The target is a bacterial protein containing an Imm-5-like domain. Its binding site is built mostly from helices with a few flanking loops, and mixes lysines and arginines with aromatic and polar side chains.

Target sequence: MKIIDTSKFSWNEFEQNLFQDGKWEIPSKYKIKINDSSEKRYKLEMILYKMSHKYVARWALENAQAFLSFIEIGDKELKESIMCETTAVLNMRIDGKSSAYKLRNAGFLANKLGQMSINDLSKYSARVFAQSIATGHMRGHAIVSSDYAIKVINILFPNDNLKVEEERNRQIELANKIIKEYDI

Starting minibinder, 68 residues: MNLKFLARLEDEDGYVELYYDPDTYISYVVDDQGNESPIYDISEEMDYKPKSLEEVLEFAKYQYFPIQ

Nothing here is measured in the lab: all structures and outcomes are computed. Each variant is compared with its parent, the best design so far. Mutated residues belong to the binder, and the partners they contact belong to the target.

## Variant 1: Q33H/Q68N

Loop residue Gln33 hydrogen-bonds to Asn105, while the terminal Gln68 has no steady partner. With Q33H/Q68N, the modelled complex seems far more loosely bound. No reliable pose emerges, so neither mutation can be singled out.

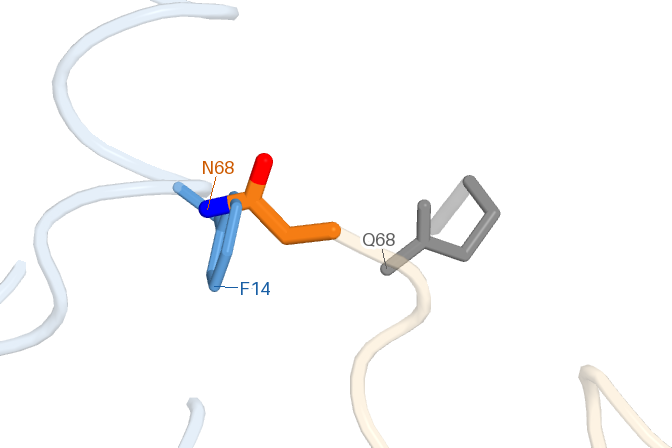
Q68N near target Phe14, overlaid on the parent's pose, with the old side chain gray, the new one orange and target residues blue. Only one of the repeated predictions is pictured each time, with dashes for its possible hydrogen bonds; some don't hold up in repeat predictions, and the text doesn't count them.

## Variant 2: N35V/P66G

Both positions lie in loops, where Asn35 grazes Asn105 and Pro66 rests on Gly140 and His141. As a result of N35V/P66G, much predicted affinity is lost. The binder cannot be placed with confidence, leaving the cause open.

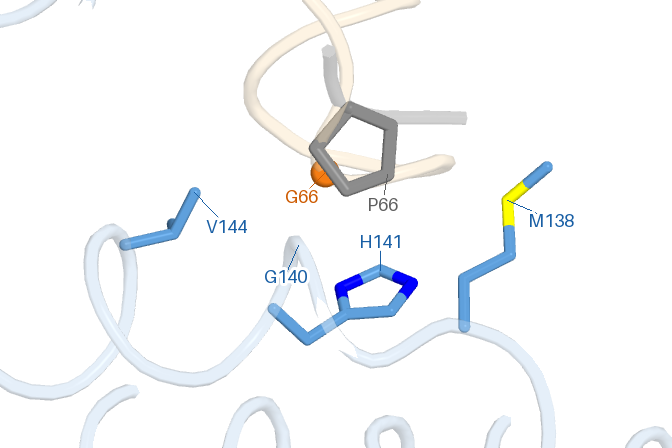
P66G beside target Met138, Gly140, His141 and Val144.

## Variant 3: Q33H/Q63V

Gln33 bonds to Asn105, and Gln63, in the second helix, hydrogen-bonds to Gln131 and Tyr148. Introducing Q33H/Q63V lowers predicted affinity. His33 finds no steady partner, Val63 keeps only a backbone bond to Gln131, and the pose shifts. Q33H is common to two setbacks, which makes it a suspect.

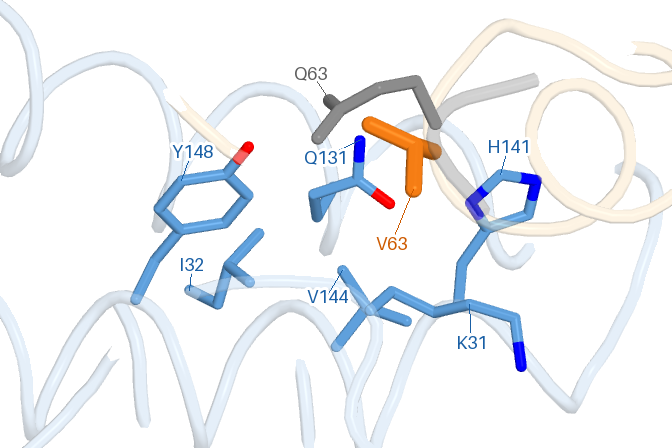
Q63V among target Gln131, Val144 and Tyr148.

## Variant 4: D32K/Y62G

Loop residue Asp32 pairs with Lys102. Tyr62, in the second helix, lies against Lys31, Ile32 and Val144 and hydrogen-bonds to Asp147. Under D32K/Y62G, computed affinity goes down sharply, with no dependable pose. Reversing a charge beside a lysine and deleting a well-packed ring could each be costly.

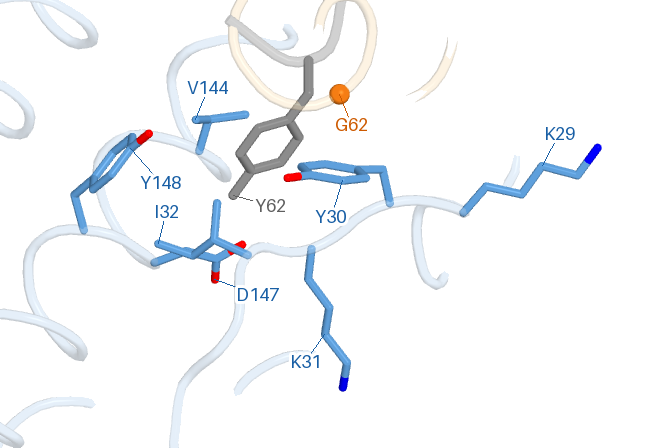
Y62G with target Lys31, Ile32, Val144 and Asp147.

## Variant 5: D11E/I39P

Loop residue Asp11 forms a salt bridge with Arg104 and hydrogen bonds with Asn12 and His137; Ile39, in another loop, has no lasting contact. In the presence of D11E/I39P, predicted binding appears enhanced, and this becomes the parent. Glu11 keeps Arg104 and His137, Pro39 packs against Gln115, and binder Asp31 gains a bridge to Arg104. Proline may also stiffen its loop.

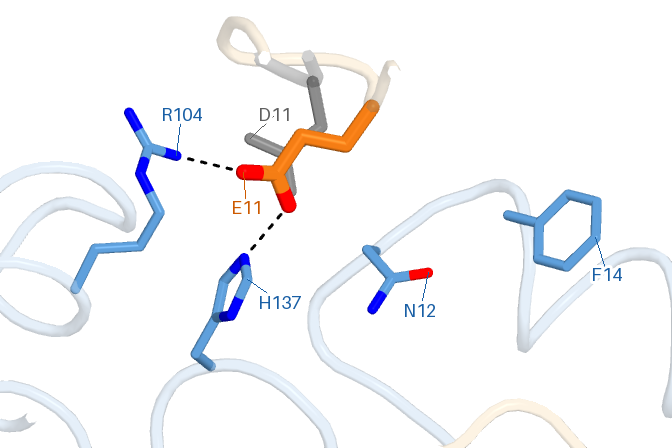
D11E facing target Asn12, Arg104 and His137.

## Variant 6: D31Y/S37Q

Asp31, on the third strand, pairs with Arg104, and loop residue Ser37 sits against Phe108. D31Y/S37Q is predicted to destabilize the complex severely. Without a credible pose, I can only suggest that the lost charge or the added bulk is responsible.

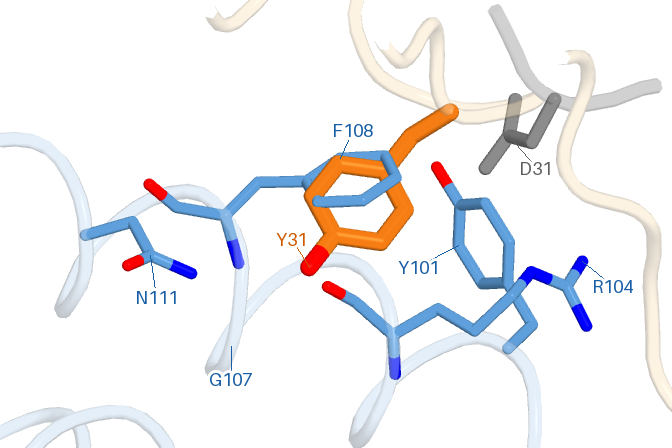
D31Y overlaid on the parent's pose near target Arg104, Phe108 and Asn111.

## Variant 7: Q63V/P66G

Gln63 engages Gln131 and Tyr148, while Pro66 covers Met138, Gly140, His141 and Val144. With Q63V/P66G, the modelled complex seems more tightly bound, and both mutations carry forward. Val63 retains just the backbone bond to Gln131, and Gly66 only brushes the surface, although binder Asn35 gains a bond to Asn105 and binder Glu45 settles against Tyr124. The thinner local contacts do not explain the gain. Both mutations fared poorly in earlier pairings, so context evidently matters.

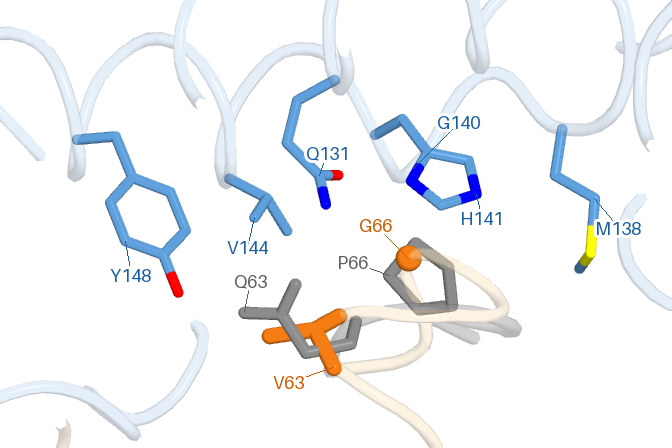
Q63V and P66G near target Gln131, His141, Val144 and Tyr148.

## Variant 8: E11D/N35V

Glu11 holds Arg104 and His137, and Asn35 bonds to Asn105. As a result of E11D/N35V, predicted affinity is gained, giving a new parent. The restored Asp11 recovers its bond to Asn12, and binder Glu12 reaches the backbone of target Glu13. Val35 only skims Phe108. The fuller network around Asp11 may help, but its contribution is not isolated.

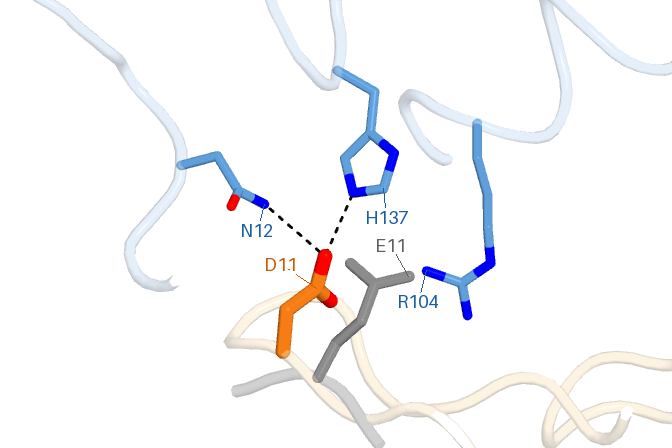
E11D with target Asn12, Arg104 and His137.

## Variant 9: D11E/Q68N

Asp11 has its three partners, and Gln68 now touches Ser28 and Ile143 and bonds to the Gly140 backbone. Introducing D11E/Q68N keeps predicted affinity about level, and the parent stays. Glu11 preserves the Arg104 and His137 interactions, while Asn68 bonds to the Lys29 backbone instead. Unless the effects cancel, either acid serves at position 11, hinting that I39P and N35V mattered in the earlier gains.

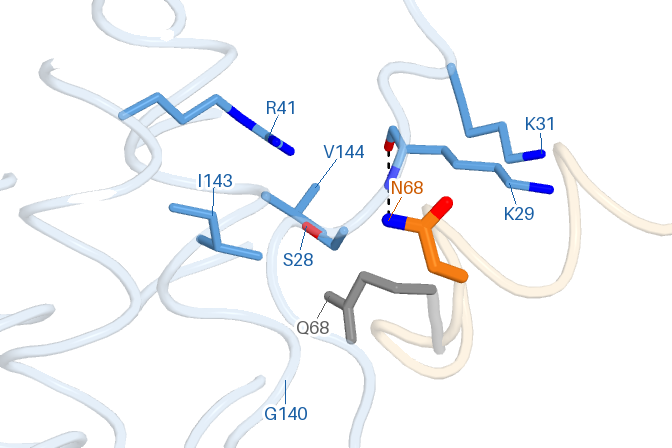
Q68N near target Ser28, Lys29, Gly140 and Ile143.

## Variant 10: E45V/F65Y

Glu45, in the first helix, bridges to Arg127, hydrogen-bonds to Tyr124 and Tyr148, and pairs backbone to backbone with Lys33. Phe65, in the second helix, rests on Met138. Under E45V/F65Y, expected affinity goes down steeply, and no trustworthy pose remains. Valine cannot supply the carboxylate's bonds, making E45V the likelier cause.

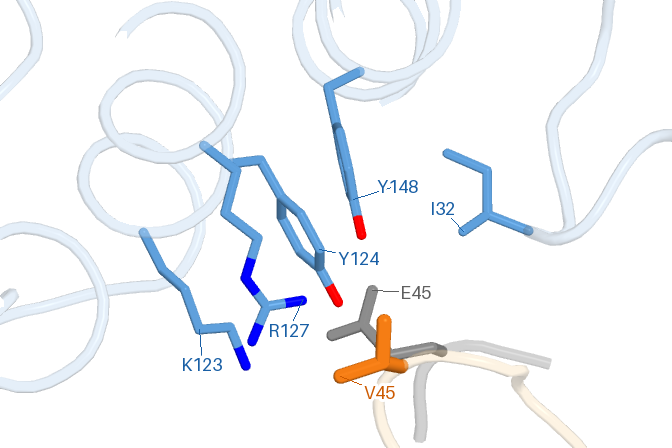
E45V facing target Tyr124, Arg127 and Tyr148.

## Variant 11: D11H/I67F

Asp11 links Asn12, Arg104 and His137, while Ile67, in the tail, nestles against Phe14 and Met138. In the presence of D11H/I67F, modelled binding appears diminished. His11 merely leans on His137, Phe67 leaves its hydrophobic partners to graze Ser28, and binder Gln68 loses its hold. Both the missing charge and the displaced tail could contribute.

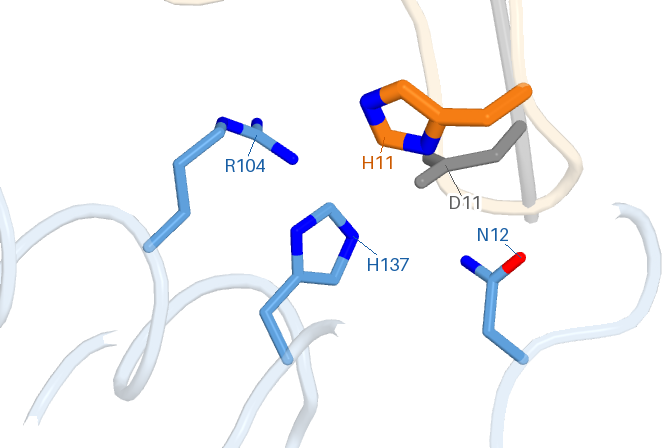
D11H beside target Asn12, Arg104 and His137.

## Variant 12: F65Y/I67M

Phe65 and Ile67 share Met138, and Ile67 also touches Phe14. F65Y/I67M is predicted to leave the complex essentially unchanged, so the parent is retained. Tyr65 lies on His137 and Met138, and Met67 keeps Phe14. These conservative swaps seem to preserve enough packing, which strengthens the case against E45V in variant 10.

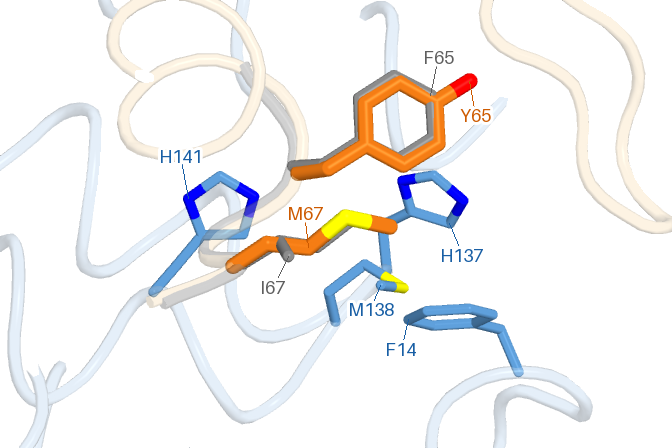
F65Y and I67M with target Phe14, His137 and Met138.

## Variant 13: D11A/Y62M

Asp11 holds its polar trio, and Tyr62 lies against Lys31 and Val144 while bonding to Asp147. With D11A/Y62M, the computed complex seems much more loosely bound. Ala11 scarcely reaches Asn12, and Met62 keeps the packing but lacks the Asp147 bond. Packing alone apparently cannot replace the polar interactions lost across the two sites.

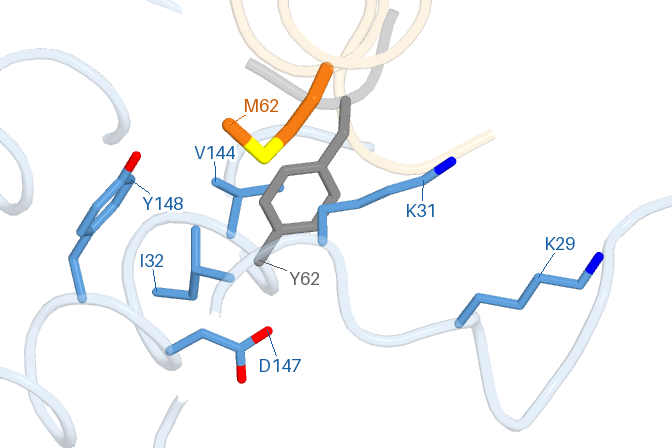
Y62M among target Lys31, Val144 and Asp147.

## Variant 14: Q33S/Y62L

Gln33 has no steady partner in this parent, whereas Tyr62 contacts Lys31, Val144 and Asp147. As a result of Q33S/Y62L, a great deal of predicted affinity is lost, along with any reliable pose. Leucine lacks both ring and hydroxyl, so Y62L is the natural suspect, though every variant altering Gln33 has also suffered.

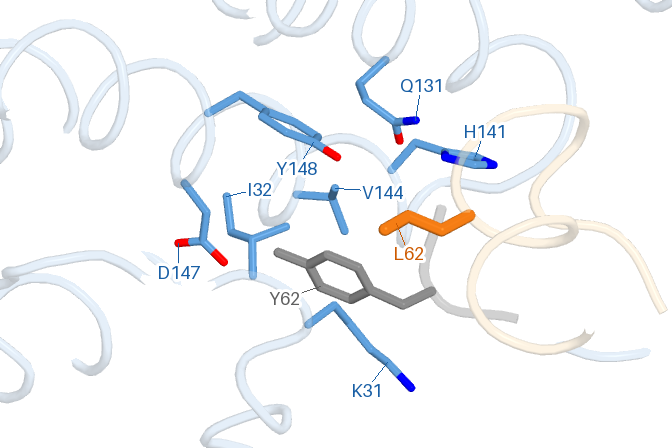
Y62L near target Lys31, Val144 and Asp147.

## Variant 15: D11S/S37D

Asp11 binds Asn12, Arg104 and His137, and Ser37 touches Phe108. Introducing D11S/S37D lowers the expected affinity. Ser11 makes only glancing contact with Arg104 and His137, while Asp37 stays on Phe108 and adds a bond to Asn111. Binder Asp31 also regains its Arg104 bridge, but these additions seem not to offset losing the acid at 11.

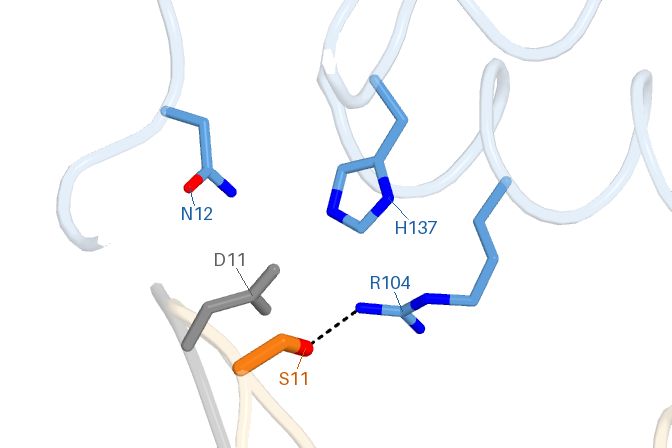
D11S with target Asn12, Arg104 and His137.

## Variant 16: V63F/F65V

Val63 bonds to Gln131 through its backbone, and Phe65 sits on Met138. Under V63F/F65V, predicted affinity goes down heavily. Phe63 reaches Arg127 and Tyr148, and Val65 still touches Met138, but binder Glu45 loses its bonds to Tyr124 and the Lys33 backbone. The new ring may be crowding the Glu45 site, although the smaller residue at 65 could also matter.

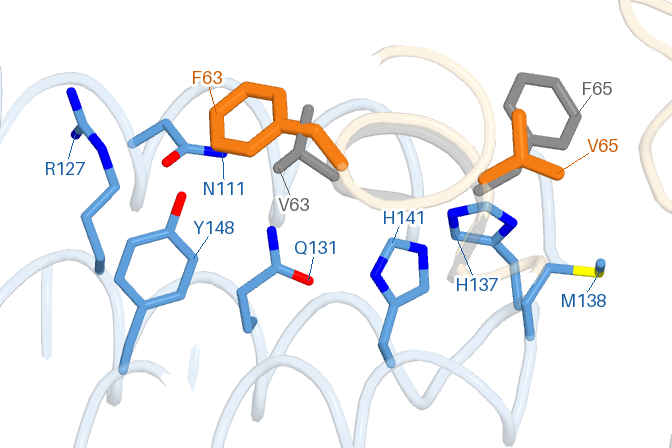
V63F and F65V near target Arg127, Gln131, Met138 and Tyr148.

## Variant 17: E45N/E58N

Glu45 engages Lys33, Tyr124, Arg127 and Tyr148, while Glu58, in the second helix, pairs with Lys31. In the presence of E45N/E58N, modelled binding appears greatly diminished, with no convincing pose. Neutral asparagines can form neither salt bridge, a plausible cause that cannot be divided between them.

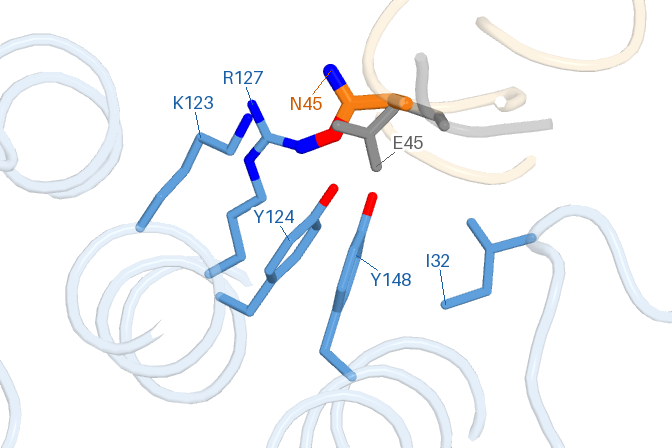
E45N facing target Tyr124, Arg127 and Tyr148.

## What the target wants

The best design is variant 8, which differs from the start by N35V/I39P/Q63V/P66G. It is predicted to bind far better, with a confidently modelled interface.

Final sequence: MNLKFLARLEDEDGYVELYYDPDTYISYVVDDQGVESPPYDISEEMDYKPKSLEEVLEFAKYVYFGIQ

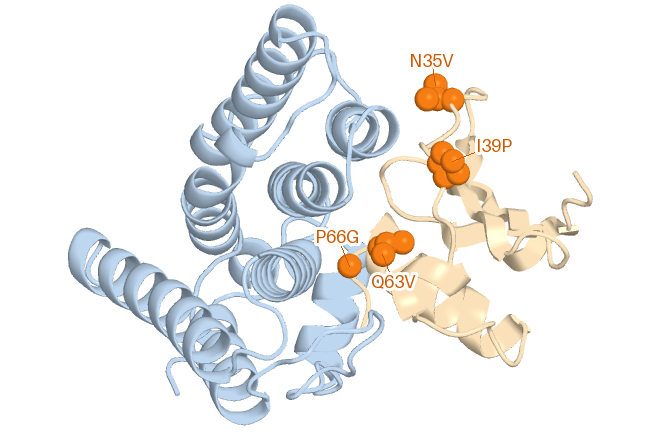
The final complex, with the target pale blue, the binder pale orange and side chains that differ from the start as orange spheres.

The predictions favor binder acids facing the target's basic residues: Asp or Glu at 11 for Arg104 and His137, and Glu45 for Arg127, Tyr124 and Tyr148. Binder Asp32, Glu44 and Glu58 add bridges to Arg104, Lys123 and Lys31. Tyr62 appears to suit its site by both packing against Lys31 and Val144 and bonding to Asp147.

The models also favor Phe or Tyr at 65 against Met138, and Ile or Met at 67 against Phe14. Val35, Pro39, Val63 and Gly66 are worth keeping together, while the terminal position accepts Gln or Asn.

The changes to avoid are removing the acid at 11 or 45, replacing Tyr62, and probably placing bulky rings at 31, 63 or 67, reversing the charge at 32 or altering Gln33. Because mutations always came in pairs, these preferences are inferences, firmest where several variants agree.